An antibody against a helical plant protein

The surface our antibody covers is a set of mostly helical segments, with an exposed nonpolar stretch and charged side chains around it. It belongs to a putative E3 ubiquitin-protein ligase LIN ARM-like domain-containing protein from asterids. Every structure and outcome here comes from evaluating computer-built interfaces, and none is measured.

The target sequence is: MKQDNEEEEAVEDWLAKLSASLVTDGKKSFLDSISQCLSCGYREMTKISLTTMVWFSSSLASVPDSEFQLPAFSVLISKLKENLENSEWIEHKILAATSLLNFSKIPDCMNIMLTMASEIAAPLSDLLEENRTAKELYALISQED

The starting antibody variable domains are: VH: QVQLQESGPGLVAPSQSLSITCTVSGFSLTFSSVNWVRQPPGKGLEWLGMIYSDGDTSYNSALKSRLSISKDNSKSQVFLKMNSLHTDDTARYYCAREDLGIMDYWGQGTTLTVSS VL: DIVLTQSPASLSASVGETVTITCRASGNVFFLVAWYQQKQGKSPQLLVYYMGLLADGVPSRFSGSGSGTQYSLKINSLQPDDFGSYYCQHTIFSRYTFGGGTKLEIK

A model of the two together, with the target as the first chain:
């Protein structure tokens, strides 16, 4: 799983597939590709996918809402939560938390996140001392309303 | 406040080895990655490599055979070692914290001169 | 490895002008481009990340744009403090590289 040559080949293949999906298949194929790699088990490929999610979530104001369905956001948010819960690599957890904090600024996405609030909050507790984004997200998602 | 500071030997003869220390404060090496970048006089930036929070490393492929990055989390120190120095290795060497895939804080750099 | 080619290598402009610096990647970098500013004798500083997000404290006269393999940094209404060198970098992991740099000088 952590072998450098195998991961390098996987990253190059992933980049080709992601590039092709942006050119040929539009936004659904892009979301499918991102979802697949958010759970692929490769350190660098998952890191790239999570970084792309930080970019995507920070840029949502410029993306037409009519081209994405709410179930697609629910899948992405669930995959981000799974990375926050389960990744063995701290940079994945931080990127996932950052993406989730960005999504929380969108009311429909925040509503989705609230349905899994305890599952998001629990893994954040290990990050609070060292990461401002985790601290902010924890405070937001842990409020009892 | 986040700070990084490089210290190194300044002058080294060719074929010898370089060891540069990056001392960090304001953040923990168990939560952040650190990158090494160099800049020859009058030239651009060249990425050398990085160390992840868990100690795993990645290197510039052209330099990989000569580079080693390590750290001591308890001393808040990251180490760059480079073997078989050439005069072309003369540069200012920087360490930088990585956050979200980018280098958000940089040290002031330390100059290495490789001269016979 | 993805190679970044910046242009121009150097540029002269007057205070108040608008300039654009470009960065071309040898492969798709998916908006994961950062720009760094380096003033004479100083360390590089993060300016723009993820194609178009401004780092804290960076004025809005800086803007990034692009997609695929073509990215640009635009500086509106140049100020005296903007002169120096600019570097693009892709943030696709395992193989970080910088562009060759653009030196921005006062005319």
């Amino acid at each position: 799983m952590k072998q450098d040559n195998e991961e390098e080949e996987a990253v190059e293949d992933w980049l080709a597939k992601l590039s092709a999906s942006l050119v040929t298949d539009g936004k659904k194929s892009f979301l499918d590709s991102i979802s697949q790699c958010l759970s692929c088990g490769y350190r660098e490929m998952t890191k790239i996918s999570l970084t792309t999610m930080v970019w995507f979530s920070s840029s949502l104001a410029s993306v037409p809402d009519s081209e994405f369905q709410l179930p697609a956001f629910s899948v992405l948010i669930s995959k981000l939560k799974e990375n926050l819960e389960n990744s063995e690599w701290i940079e994945h957890k931080i990127l996932a938390a950052t993406s989730l904090l960005n999504f929380s600024k969108i009311p429909d996405c925040m509503n989705i996140m609230l349905t899994m609030a305890s599952e998001i909050a629990a893994p954040l507790s290990d990050l609070l001392e060292e990461n401002r984004t985790a601290k902010e997200l924890y405070a937001l998602i842990s409020q009892e309303d | 406040q986040v700070q990084l500071q490089e210290s190194g030997p300044g002058l080294v003869a060719p074929s010898q080895s370089l060891s540069i220390t990056c001392t960090v404060s304001g953040f923990s090496l168990t939560f952040s990655s650190v990158n090494w970048v160099r800049q020859p006089p009058g030239k651009g930036l060249e990425w050398l490599g990085m160390i992840y929070s868990d100690g795993d490393t990645s290197y510039n492929s052209a330099l990989k055979s000569r580079l080693s990055i390590s750290k001591d989390n308890s001393k808040s120190q990251v180490f760059l070692k480079m073997n078989s120095l050439h005069t072309d290795d003369t540069a200012r060497y920087y360490c930088a914290r990585e956050d979200l895939g980018i280098m958000d804080y940089w040290g002031q750099g330390t100059t290495l001169t490789v001269s016979s | 490895d993805i190679v970044l080619t910046q242009s121009p290598a150097s540029l002269s402009a007057s205070v108040g002008e608008t300039v654009t610096i470009t960065c071309r990647a040898s492969g798709n970098v998916f908006f994961l481009v950062a720009w760094y500013q380096q003033k004479q004798g100083k360390s590089p500083q993060l300016l723009v990340y993820y194609m178009g997000l401004l780092a804290d404290g960076v004025p809005s006269r800086f803007s990034g744009s692009g997609s695929g393999t073509q990215y640009s940094l635009k500086i509106n209404s140049l100020q005296p403090d903007d002169f120096g060198s600019y570097y693009c970098q892709h943030t696709i992991f395992s193989r970080y590289t910088f562009g060759g740099g653009t030196k921005l000088e006062i005319k």

Numbering runs sequentially along each chain. We compare each step with the parent sequence, meaning the best design so far.

Let's talk about light-chain L32F. It is predicted to help binding. The leucine touches only target T51, while phenylalanine also reaches L15 and I48, so the larger ring probably fills this nonpolar patch better. Light-chain I2 and N28 also pick up target E12 and A16. This variant becomes the parent sequence.

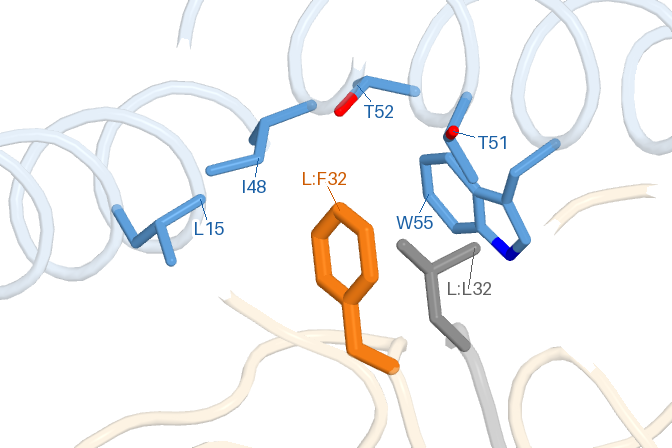
Light-chain L32F beside target L15, I48 and T51, with the old side chain gray, the new one orange and target residues blue. In every panel, a dashed line is a polar contact in that particular model; a bond that most other predictions lack is treated as absent in the text.

If we introduce heavy-chain F31Y, what we expect to see is steady binding. Either ring lies against target I90, L127 and E130. The hydroxyl adds a hydrogen bond to the backbone of target D126, without apparent net benefit, and phenylalanine stays.

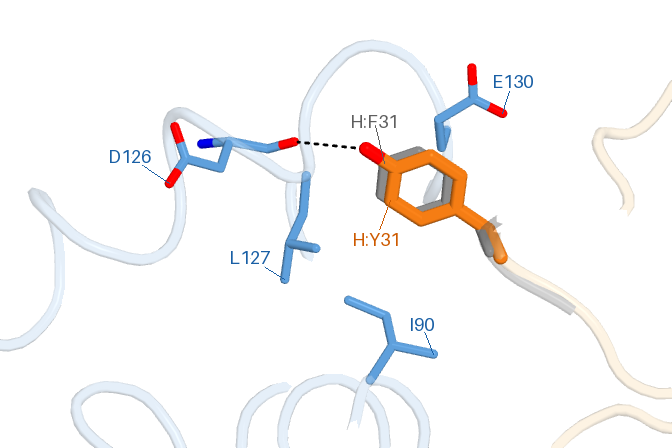
Heavy-chain F31Y with target I90, D126, L127 and E130.

Heavy-chain S53R with light-chain S94K and R95D seems to diminish predicted affinity sharply. The model finds no reliable arrangement for the complex, so we have only the old contacts. S53 grazes target I90, S94 hydrogen-bonds to target E44 and K47, and R95 pairs with target E8. Aspartate could repel E8, and lysine could repel K47, but we cannot separate the effects.

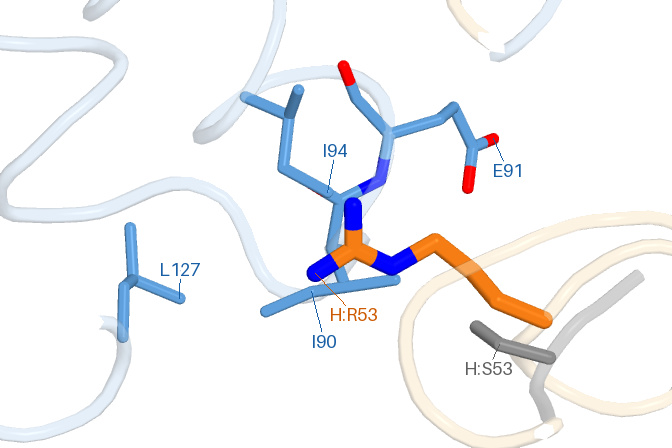
Heavy-chain S53R, laid onto the earlier design's pose, near target I90, E91, I94 and L127.

With heavy-chain L100V and light-chain I92W and F93L, predicted binding weakens greatly. Valine trades target T98 for L95, tryptophan adds target I48 to its L15 contact, and leucine keeps target V11 and I48 but loses E8. All remain nonpolar, so shape may be the trouble, though the contacts hardly explain so large a loss.

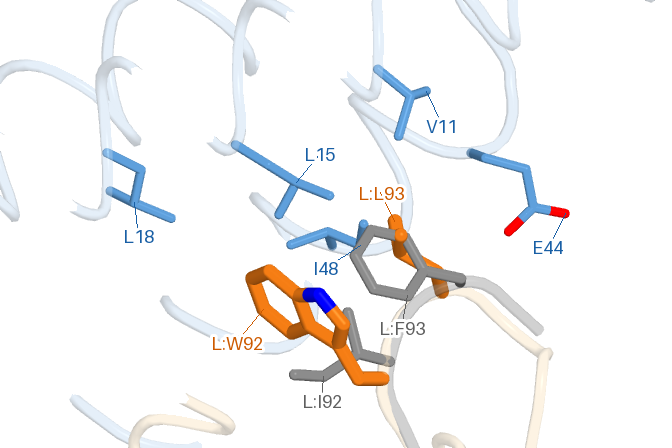
Light-chain F93L and I92W near target V11, L15 and I48, with the old binder laid onto the new pose.

If heavy-chain F31L and S53K and light-chain F31M were made, binding would probably be badly compromised. No trustworthy pose emerges. In the parent sequence, heavy-chain F31 covers target I90, L127 and E130, and light-chain F31 covers target T51, T52 and W55. Losing both rings may matter, as may a long charged side chain beside I90.

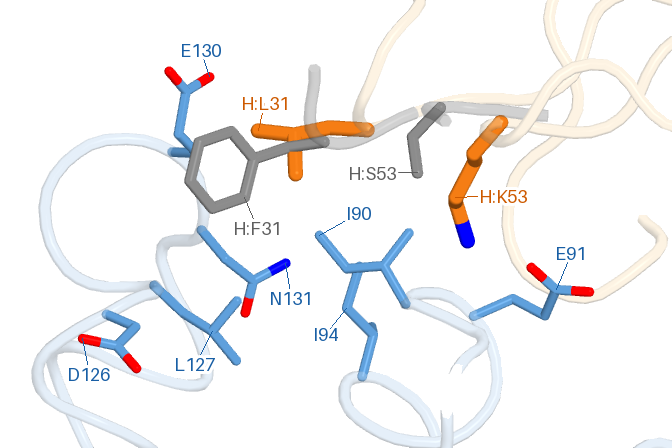
Heavy-chain F31L and S53K near target I90, E91, L127 and E130.

The variant with heavy-chain F31L and light-chain F32L and S94T loses much of its predicted affinity. Heavy-chain L31 falls short of target L127, and light-chain L32 retreats to target T51 alone, undoing our earlier gain. Threonine touches target E44 but lacks serine's hydrogen bonds to E44 and K47. Any of these could contribute.

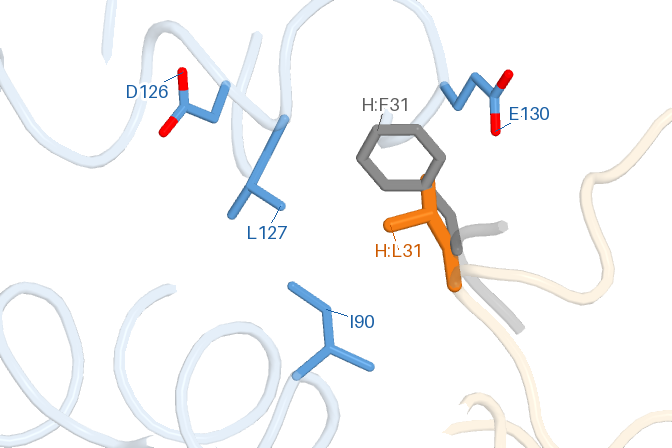
Heavy-chain F31L with target I90, L127 and E130.

Let's talk about light-chain F31E. It hurts modelled binding severely. Phenylalanine rests on target T51, T52 and W55, whereas glutamate finds no lasting contact. A carboxylate prefers water and has no positive partner among those residues, which suggests that this spot needs a nonpolar side chain.

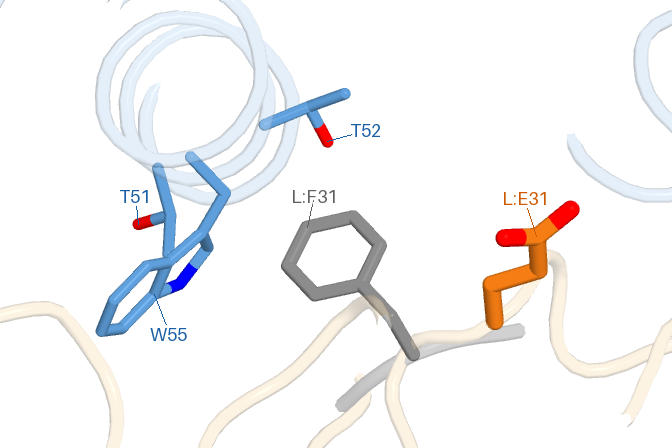
Light-chain F31E beside target T51, T52 and W55.

If we introduce heavy-chain D54S, what the model gives us is looser binding. The salt bridge to target R43 becomes a neutral hydrogen bond. Serine still reaches the arginine, so the missing charge is the likely cost.

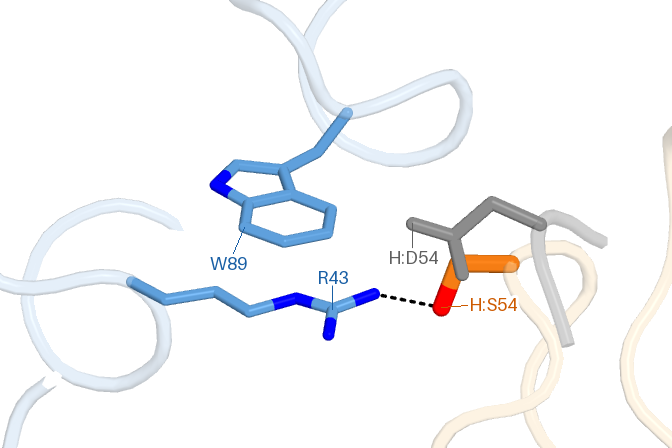
Heavy-chain D54S near target R43 and W89.

Light-chain Y50R seems to cut predicted affinity drastically. Tyrosine lies across target T51, V54 and W55, and with arginine the model cannot settle on a convincing complex. A flexible, charged side chain is presumably a poor cover for this largely nonpolar patch.

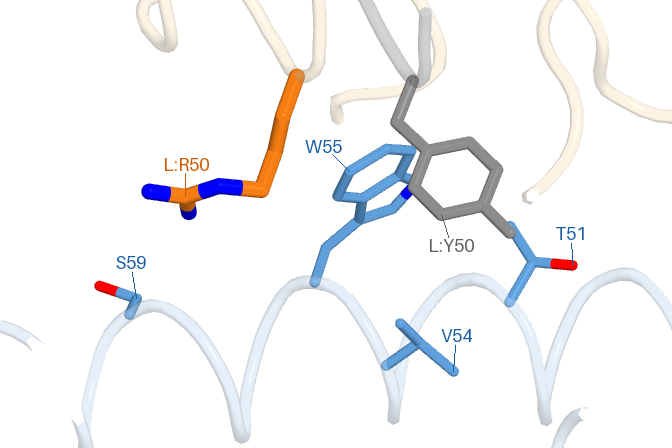
Light-chain Y50R near target T51, V54 and W55.

With heavy-chain D54M, computed binding falls steeply. Methionine touches target W89 but gives up the salt bridge to R43, and heavy-chain Y52 loses that arginine too. We can read a trend at this position: charge pairing does best, a hydrogen bond less well, and a nonpolar contact worst. The parent sequence still carries only L32F.

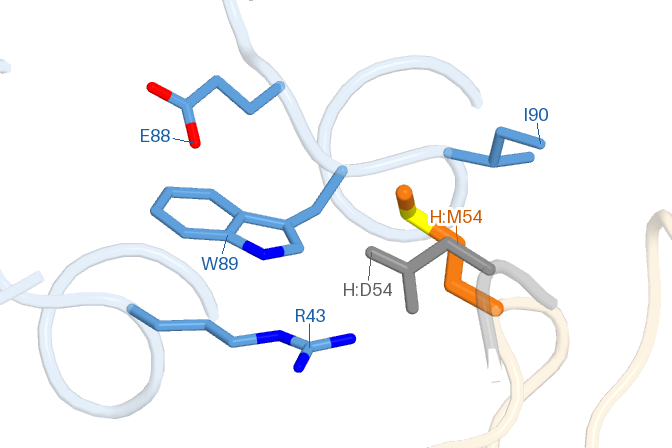
Heavy-chain D54M with target R43 and W89.

If heavy-chain G101V and light-chain F31I, G52D and I92L were made, binding would probably be improved. Neither glycine has a stable contact, but now valine meets target T51 and aspartate hydrogen-bonds to target W55. Isoleucine keeps only W55 from the old ring's contacts, and leucine adds target I48 to L15. No single change can claim the gain, but we learn that light-chain position 31 need not be aromatic in this setting. All of them enter the parent sequence.

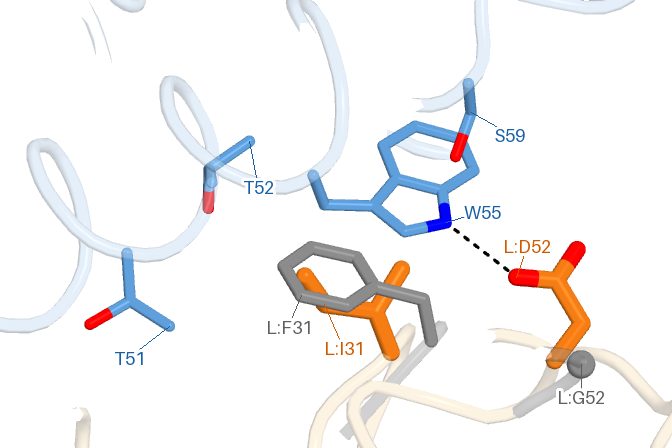
Light-chain F31I and G52D with target T51, T52, W55 and S59.

The variant with heavy-chain Y52Q and light-chain L53K and R95K gains predicted affinity. Glutamine hydrogen-bonds to target R43, replacing tyrosine's broader contacts with R43, E44, K47 and E91. Light-chain K53 stays against target W55 and adds a hydrogen bond to S59, while K95 preserves the salt bridge to target E8. Heavy-chain L100 also reaches target I94, although heavy-chain E98 loses its salt bridge to K47. With contacts both won and lost, the reason is unclear. This is our new parent sequence.

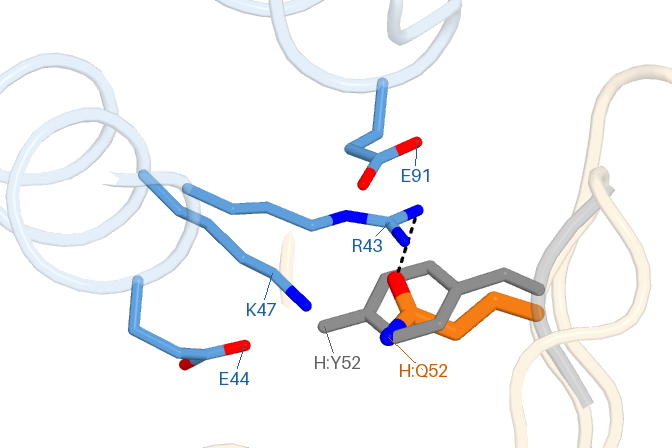
Heavy-chain Y52Q among target R43, E44, K47 and E91.

Let's talk about heavy-chain F31Y and L100I with light-chain F30L and Y96F. Together they are predicted to hurt binding. Light-chain L30 holds target L15 and L18 but lets go of S19, L22 and T52, and heavy-chain I100 keeps L95 while losing I94 and T98. Light-chain F96 drops a faint contact with target K47. Since F31Y, which again bonds to target D126, is neutral alone in an earlier step, the reduced nonpolar coverage is the likelier cause.

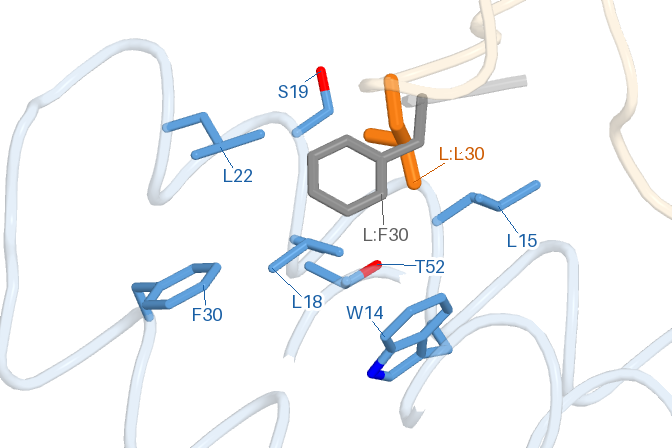
Light-chain F30L with target L15, L18, S19, L22 and T52.

If we introduce heavy-chain F31L and L100I with light-chain F30E and Y50L, we should expect looser binding. Heavy-chain L31 again misses target L127, and I100 exchanges target I94 and T98 for V54. Light-chain E30 hydrogen-bonds to target S19 but abandons L18, L22 and T52, while L50 loses target V54. The new hydrogen bond apparently cannot repay the lost packing.

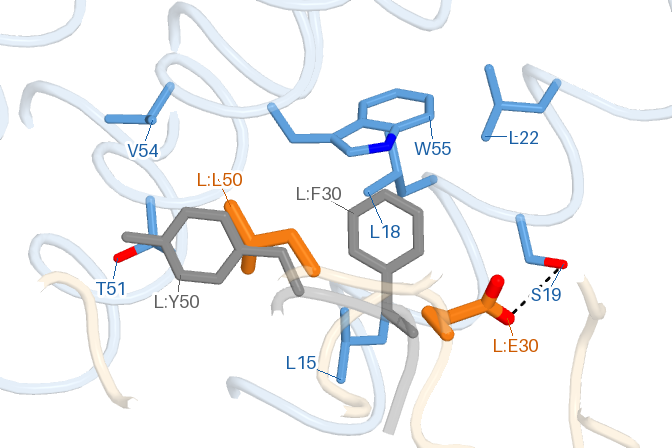
Light-chain F30E and Y50L near target L15, S19, L22, V54 and W55.

Light-chain S94D seems to leave predicted affinity intact. Serine hydrogen-bonds to both target E44 and K47. Aspartate forms a salt bridge with K47 but sits near the like charge of E44, and light-chain K95 loses target E8. These effects may cancel, and serine stays.

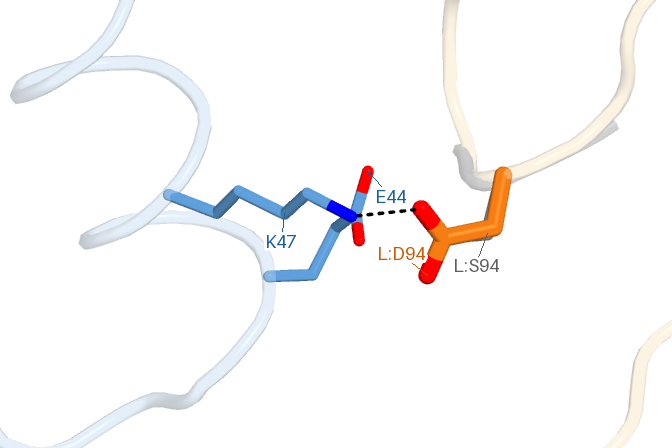
Light-chain S94D with target E44 and K47.

With light-chain K53M, modelled binding holds steady. Methionine keeps the contact with target W55 and swaps the S59 hydrogen bond for contact with S58. Neither that bond nor the charge appears essential, and the parent sequence is unchanged.

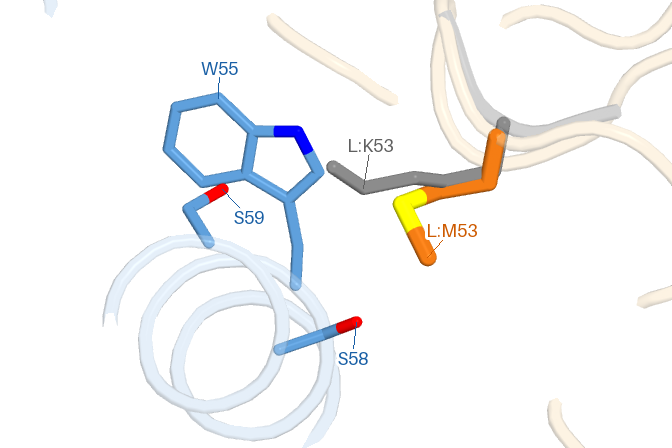
Light-chain K53M beside target W55, S58 and S59.

Our best design therefore carries heavy-chain Y52Q and G101V, with light-chain F31I, L32F, G52D, L53K, I92L and R95K. It is predicted to bind far better than the start, through a confidently modelled interface.

Its sequence is: VH: QVQLQESGPGLVAPSQSLSITCTVSGFSLTFSSVNWVRQPPGKGLEWLGMIQSDGDTSYNSALKSRLSISKDNSKSQVFLKMNSLHTDDTARYYCAREDLVIMDYWGQGTTLTVSS VL: DIVLTQSPASLSASVGETVTITCRASGNVFIFVAWYQQKQGKSPQLLVYYMDKLADGVPSRFSGSGSGTQYSLKINSLQPDDFGSYYCQHTLFSKYTFGGGTKLEIK

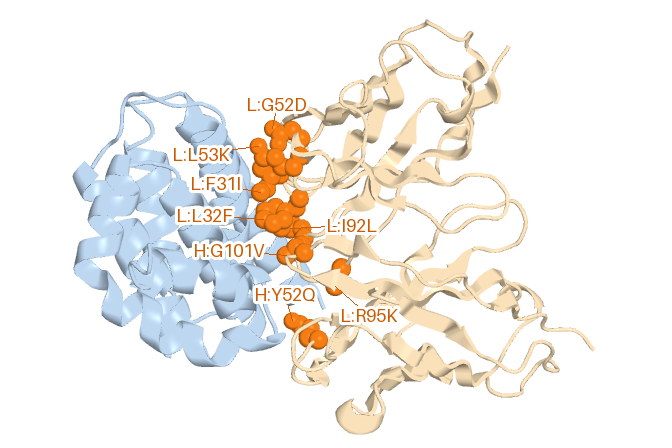
The final complex, with the target pale blue, the binder pale orange and side chains that differ from the start as orange spheres.

So what does this target want? The predictions favor broad nonpolar coverage by the light chain: F32 over target I48 and T51, Y50 over V54 and W55, and a nonpolar residue at position 31 against W55. Steps with several changes also point, less firmly, to keeping light-chain F30 on the target's L15 to L22 stretch and F93 on V11 and I48, along with a ring at heavy-chain position 31 over I90 and L127, and heavy-chain L100 on I94, L95 and T98.

Around that packing, the predictions favor an acid at heavy-chain position 54 facing target R43. The best design also pairs heavy-chain D56 with R43 and light-chain K95 with target E8, while light-chain positions 53 and 94 allow some freedom. What the predictions disfavor is shrinking light-chain F32, removing the charge of heavy-chain D54, or putting glutamate at light-chain position 31 or arginine at light-chain position 50, where the target presents its tryptophan.